# Reshaping a nanobody's interface with ribosomal protein uL22

The target was bacterial uL22, a protein of the large ribosomal subunit. The site was a mostly helical surface mixing charged and nonpolar side chains, with neighbouring loop residues.

Target sequence: MTVKAKTKNIGISVKKLRPYVNLIRGKKAVDALNMLSFMNSSPSETLIELIKSAMANAESSQYGVKEDLIISTIYADKSTTIRRWRARARGRAGTFNRPQSHIYVELKDENFIEGEE

Starting nanobody: DVQLVESGGGLVQAGGSLRVSCAASGRLFGLLDMGWFRQAPGKEREFVAAIGSIGGKTYYADSVKGRFTISRDSAKNTVYLQMNSLKPEDTAVYYCAAALYASPRTLVRPSNYQYWGQGTQVTVSS

Predicted structure:
Amino acid sequence: MTVKAKTKNIGISVKKLRPYVNLIRGKKAVDALNMLSFMNSSPSETLIELIKSAMANAESSQYGVKEDLIISTIYADKSTTIRRWRARARGRAGTFNRPQSHIYVELKDENFIEGEE
Amino acid sequence: DVQLVESGGGLVQAGGSLRVSCAASGRLFGLLDMGWFRQAPGKEREFVAAIGSIGGKTYYADSVKGRFTISRDSAKNTVYLQMNSLKPEDTAVYYCAAALYASPRTLVRPSNYQYWGQGTQVTVSS
């Protein structure tokens, strides 16, 4: 049993997210939050928010203990690139493609037992 | 990194009101769970109130429920503690604290908070 959170259409490419995702995979959630808090970047801040959301979901479901939650699954996938308007302006280029990602996380408490004493 | 600065402390008569503020710096402010603690002379630091980053849920110590209100102004990176119906036993140094994650089970523990302010004195005369 795991607890999940997902964030969609993040304006950060998978390539930029991947080093951060790989760094925190398998870590305790609290340790990952601490590590990310020192990185001072948009990818790290996005991941902090996602992990906090997953931990809040665990608390709402009465699943596990904060200190025991492990990031059992995490990955970033490329989302569909959406292009609505393209202005052709002399000497100025608008954003043509904004790469977007989906990030998925699962937290697991390996000590969680249904009906635990 | 995150720095917390309290202000607004002072001397007030019993039954009066006072608002203390905690200004936070740094990129993480909107992602931090925030709390107020207090410490009277000769006593251990005790939990007063907390407010979460996600959903803005608030928590209060039983001794202050109905009298104190915690709030957050994200535009100013500031957390407030409005203290009404003050009693002499509320006299203490009030500390602002922040955590990357504080749950209902741990929010009362000072050890759960990673960032602390220097404190502001609140004195309630009889």

All structures and binding changes here were computed from modelled interfaces, not measured. Residues are numbered sequentially along each chain, not by an antibody scheme. Each mutant was built on the best design so far and compared with it.

## Contacts across the CDR loops

Gly30→Lys + Ile54→Val + Arg109→Ser + Asn112→Gly was predicted to bind much more weakly. In the starting design, Ile54 in CDR2 lay against the target's Lys52 and Asn112 in CDR3 hydrogen-bonded to its Lys66, while Gly30 and Arg109 had no lasting contact. The mutant could not be placed reliably, so no single mutation could be blamed.

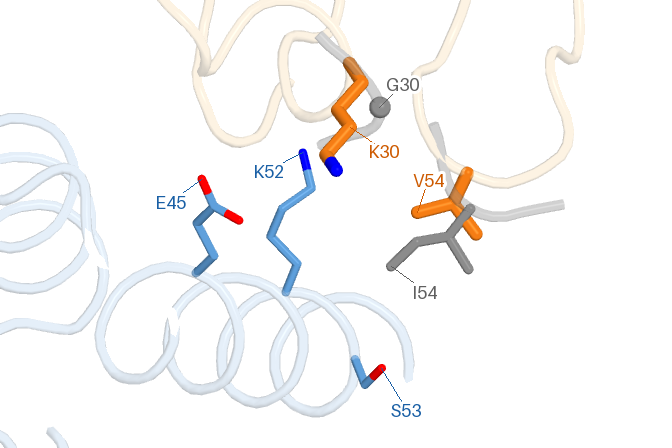
Ile54→Val and Gly30→Lys near the target's Glu45, Lys52 and Ser53, with old side chains gray, new ones orange and target residues blue. Each close-up shows one of several predicted models, with close polar atoms joined by dashes; only those that persist from model to model count as bonds in the text.

Arg27→Glu + Asp33→Glu + Ala102→Val + Asn112→Lys was expected to hurt badly, and its pose was uncertain. Arg27 in CDR1 had rested on the target's Asn40 and Ser41 and formed a salt bridge with its Glu45. Asp33 had paired with the target's Lys52, and Ala102 had no steady partner. Glutamate at 27 would face another acid, and lysine at 112 the target's Lys66, so repulsion was a plausible cause.

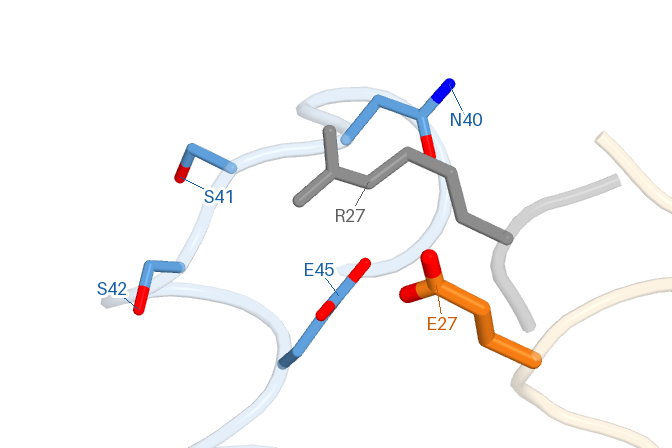
Arg27→Glu beside the target's Asn40, Ser41, Ser42 and Glu45.

With Leu31→Phe + Ile54→Val + Gly56→Asp + Asn112→Gly, predicted binding was again far weaker, with no dependable pose. Leu31 in CDR1 had nestled against the target's Glu45, Ile48 and Glu49, its backbone hydrogen-bonded to Lys52. A rigid ring may have fitted poorly there, but the mutant also altered the contact residues Ile54 and Asn112, along with the non-contacting Gly56.

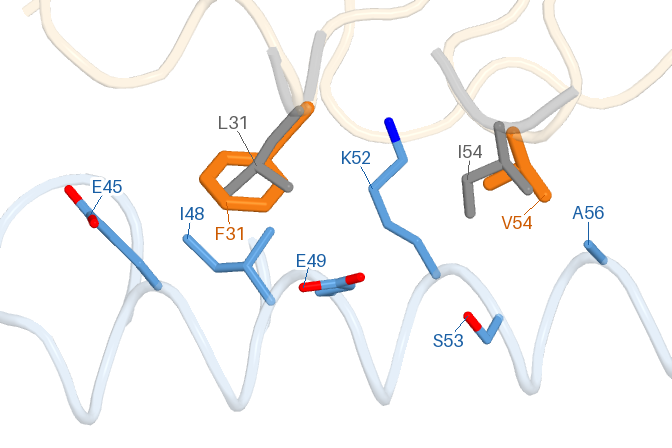
Leu31→Phe and Ile54→Val with the target's Glu45, Ile48, Glu49, Lys52, Ser53 and Ala56.

## Around the target's Glu49 and Lys52

Gly30→Arg was predicted to bind more tightly. Glycine at this CDR1 position had offered no steady contact, whereas arginine reached the target's Glu49 and formed a salt bridge. A long, positive side chain probably suited this acidic stretch of helix. The earlier lysine here had come with other mutations, so the two could not be compared fairly. Arg30 was carried forward.

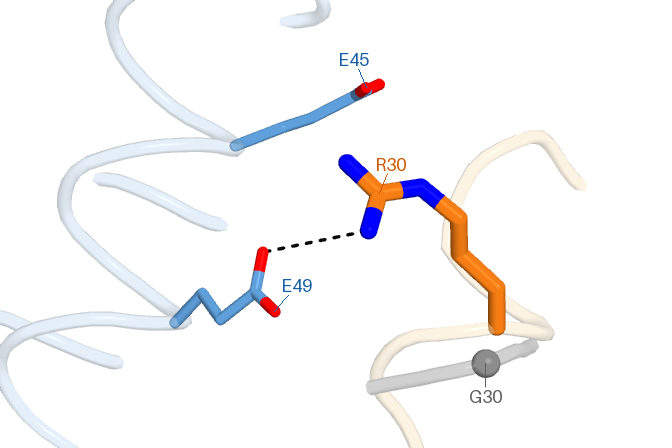
Gly30→Arg near the target's Glu45 and Glu49.

Ile54→Val, now on its own, was expected to hurt. In the best design so far, isoleucine packed against the target's Glu49 and Lys52. Valine, one carbon smaller, only grazed Glu49, and the binder's Arg27 also lost its contact with the target's Ser41. Charged side chains have nonpolar stems, and isoleucine's extra reach seemed to cover them better.

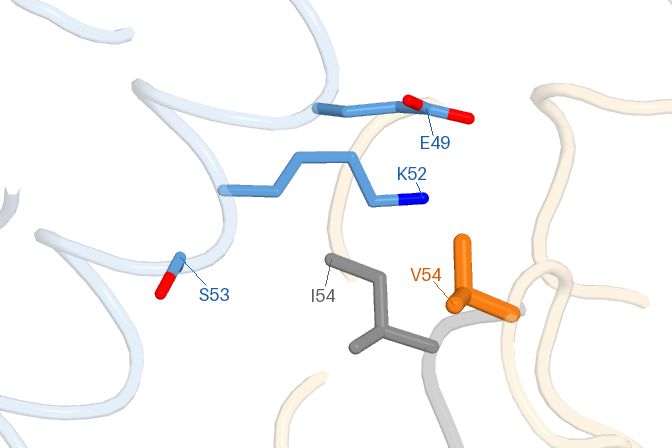
Ile54→Val beside the target's Glu49, Lys52 and Ser53.

Ser53→Gln in CDR2 was predicted to bind much more weakly. Both serine and glutamine hydrogen-bonded to the target's Lys52, so the contacts did not explain the drop. The longer side chain may have been hard to accommodate. Keeping a hydrogen bond was no guarantee of keeping predicted affinity.

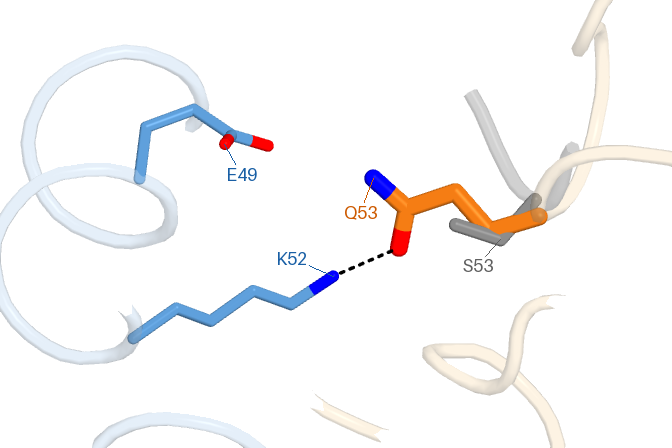
Ser53→Gln near the target's Glu49 and Lys52, with the old binder laid onto the new pose.

## The CDR3 contact patch

Leu31→Lys + Leu100→Glu + Tyr101→Ile + Ser103→Tyr was expected to hurt severely, and no trustworthy pose emerged. Leu100 had packed against the target's Leu33 and Ser37. Tyr101 had covered its Met55, Ala56 and Lys66 and hydrogen-bonded to the Met55 backbone, while Ser103 had bonded to its Glu59. Burying charges in place of the leucines would probably be costly, though the lost ring at 101 or added bulk at 103 could also have mattered.

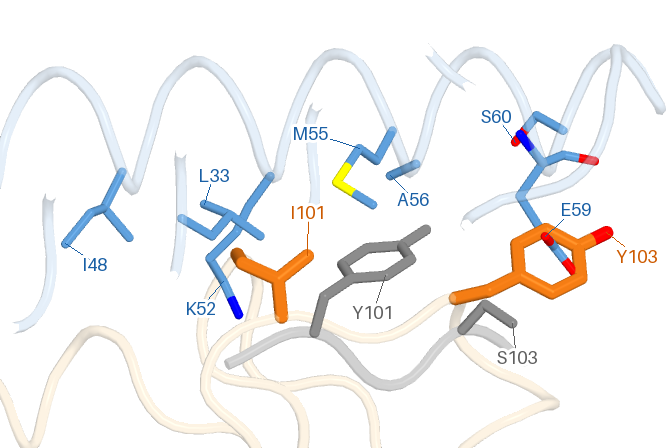
Tyr101→Ile and Ser103→Tyr, laid onto the earlier design's pose, with the target's Leu33, Ile48, Lys52, Met55, Ala56, Glu59 and Ser60.

## Loop positions away from the target

Gly52→Leu, in the binder's CDR2, was predicted to bind more tightly. Neither residue touched the target consistently, so the contacts offered no explanation. Leucine may have steadied the loop that presents the binder's Ser53 and Ile54. It joined Arg30 in the best design so far.

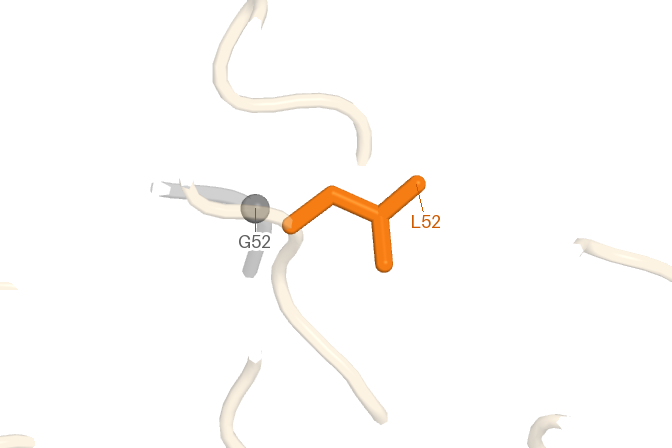
Gly52→Leu, with no target residue close enough to be drawn.

Pro110→Glu left predicted binding about the same. This CDR3 position had no steady partner before or after, and the new charge apparently made little difference. Proline stayed.

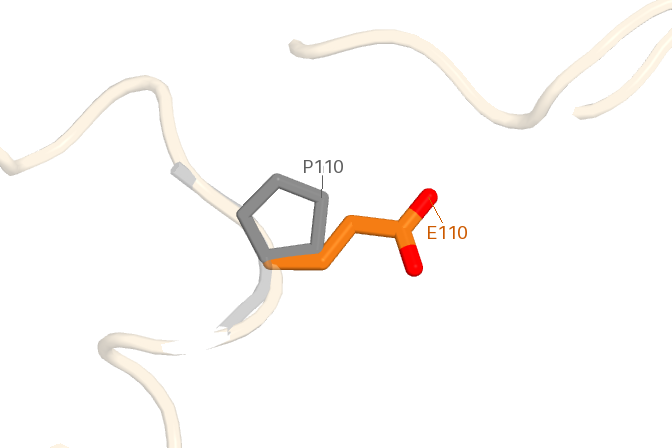
Pro110→Glu, with no target residue in drawing range.

Gly55→Asn was likewise expected neither to help nor to hurt. Although asparagine can form hydrogen bonds, it found no lasting target contact from this CDR2 position, just as glycine had found none. It was not kept.

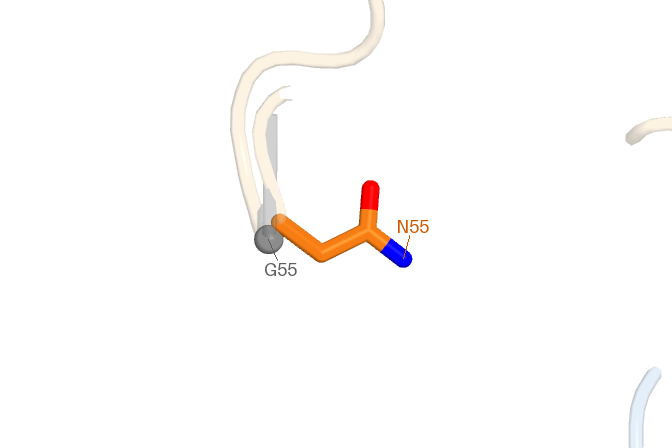
Gly55→Asn, with no target residue near enough to show.

## Where CDR1 and CDR3 meet the target

Leu28→Ile + Tyr101→Phe + Ala102→Leu + Thr106→Ser was predicted to bind more tightly. Ile28 lay against the target's Ser37, as leucine had. Phe101 gave up tyrosine's hydrogen bond to the target's Met55 backbone, but kept its packing on Met55, Ala56 and Lys66 and its backbone bond to Lys66, and added packing on Lys52. Leu102 newly brushed the target's Lys66, which Ser106 touched as lightly as threonine had. The binder's Asn112 lost its bond to that lysine.

Nonpolar coverage may have outweighed the lost hydrogen bonds, but no mutation could be credited individually. All four were carried forward.

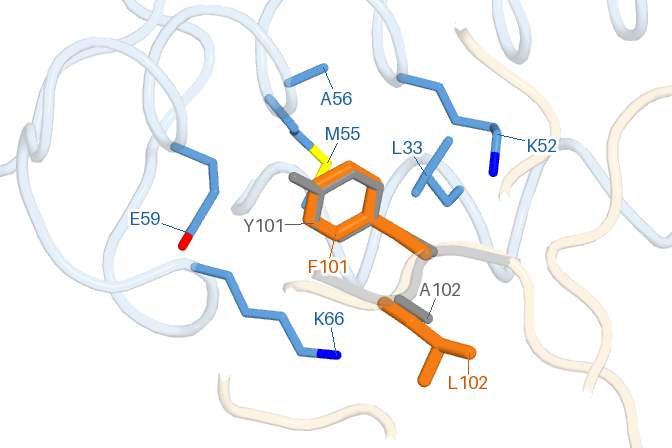
Tyr101→Phe and Ala102→Leu with the target's Leu33, Lys52, Met55, Ala56, Glu59 and Lys66.

Arg30→Ile + Leu31→Ile + Pro104→Ser + Gln114→Gly was expected to hurt greatly. Ile30 lost the salt bridge to the target's Glu49 and only skimmed its Glu45. Ile31 kept leucine's other contacts but no longer packed on Glu45, and Gly114 gave up a hydrogen bond to the target's Asn34. Ser104 replaced proline's packing on the target's Glu59 with hydrogen bonds, which apparently did not compensate. The result fitted the earlier benefit of Arg30 without isolating it.

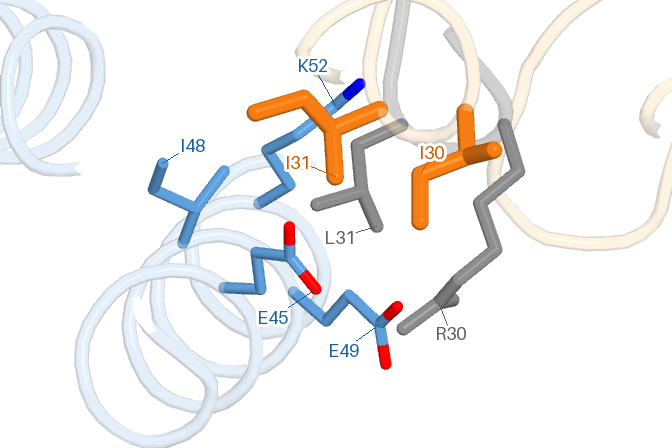
Leu31→Ile and Arg30→Ile beside the target's Glu45, Ile48, Glu49 and Lys52.

## Along CDR3 and into CDR2

Arg109→Ser was predicted to bind about as tightly as the best design so far. Neither side chain engaged the target steadily, suggesting that this CDR3 charge contributed little. Arginine remained.

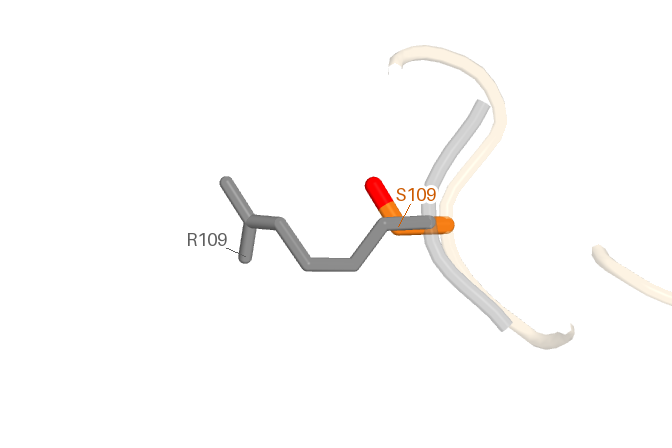
Arg109→Ser, with no target residue close enough to appear.

For Ile54→His + Phe101→Leu + Ser103→His + Tyr115→Leu, the prediction was much weaker binding and an unreliable pose. Ile54 had packed on the target's Lys52, Phe101 across its Lys52, Met55, Ala56 and Lys66, and Ser103 on its Glu59, while Tyr115 had just reached its Ser37. As before, removing the ring at 101 and enlarging 103 accompanied a large predicted loss, but neither change was tested alone.

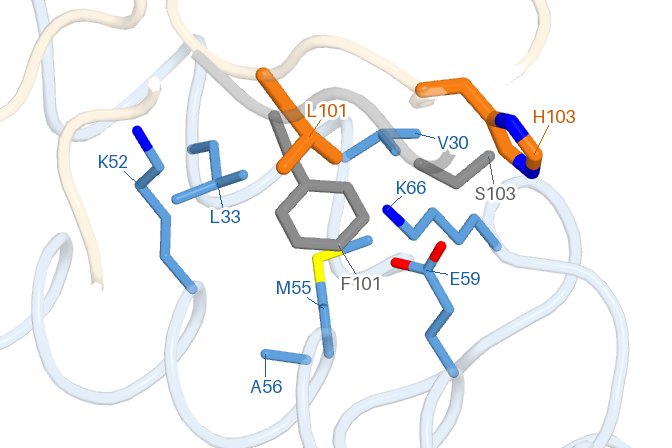
Phe101→Leu and Ser103→His with the target's Val30, Leu33, Lys52, Met55, Ala56, Glu59 and Lys66.

Leu107→Gly was expected to hurt. Neither residue had a steady target contact, so the interface did not account for the change. Leucine may have supported the shape of CDR3, which glycine would leave more flexible.

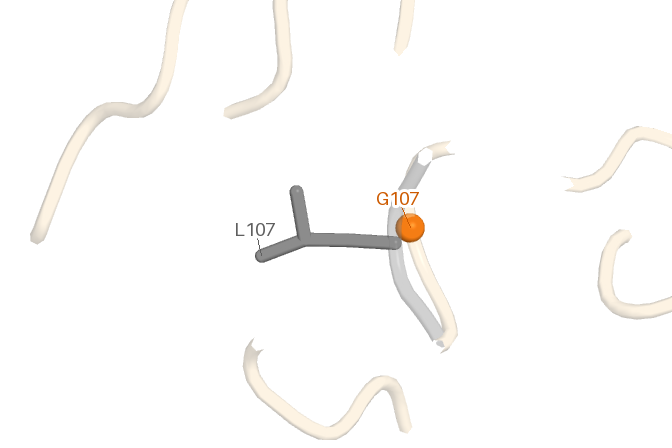
Leu107→Gly, with no target residue near enough to be drawn.

## What the predictions favor

The best design overall carried Leu28→Ile + Gly30→Arg + Gly52→Leu + Tyr101→Phe + Ala102→Leu + Thr106→Ser. It was predicted to bind far more tightly than the starting nanobody, with a confidently modelled interface.

Final nanobody: DVQLVESGGGLVQAGGSLRVSCAASGRIFRLLDMGWFRQAPGKEREFVAAILSIGGKTYYADSVKGRFTISRDSAKNTVYLQMNSLKPEDTAVYYCAAALFLSPRSLVRPSNYQYWGQGTQVTVSS

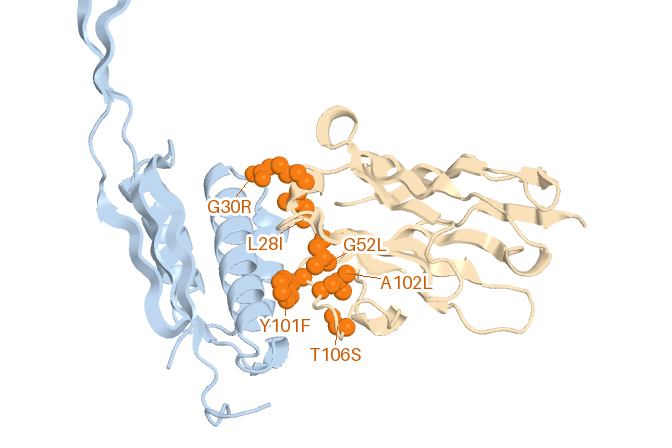
The final complex, with the target pale blue, the binder pale orange and side chains that differ from the start as orange spheres.

The predictions favored positive side chains facing the target's acids: Arg27 at Glu45 and Arg30 at Glu49, with Arg105 also pairing with Glu59 in the final model. The target's Lys52 was a hub, met by the binder's acidic Asp33, small polar Ser53, nonpolar Ile54 and the backbones of Leu31 and Leu100.

Nonpolar packing came from the binder's Ile28, Leu31, Leu100 and Pro104, and from an aromatic ring at 101 that did not need a hydroxyl. Leucines at binder positions 52 and 107 were preferred to glycine despite making no steady target contact.

The clearest changes to avoid were lengthening the binder's Ser53 to glutamine, shortening Ile54 to valine and stripping Leu107 to glycine. On the weaker evidence of combined mutations, the predictions also disfavored setting like charges face to face, putting charges at 31 or 100, and removing the ring at 101.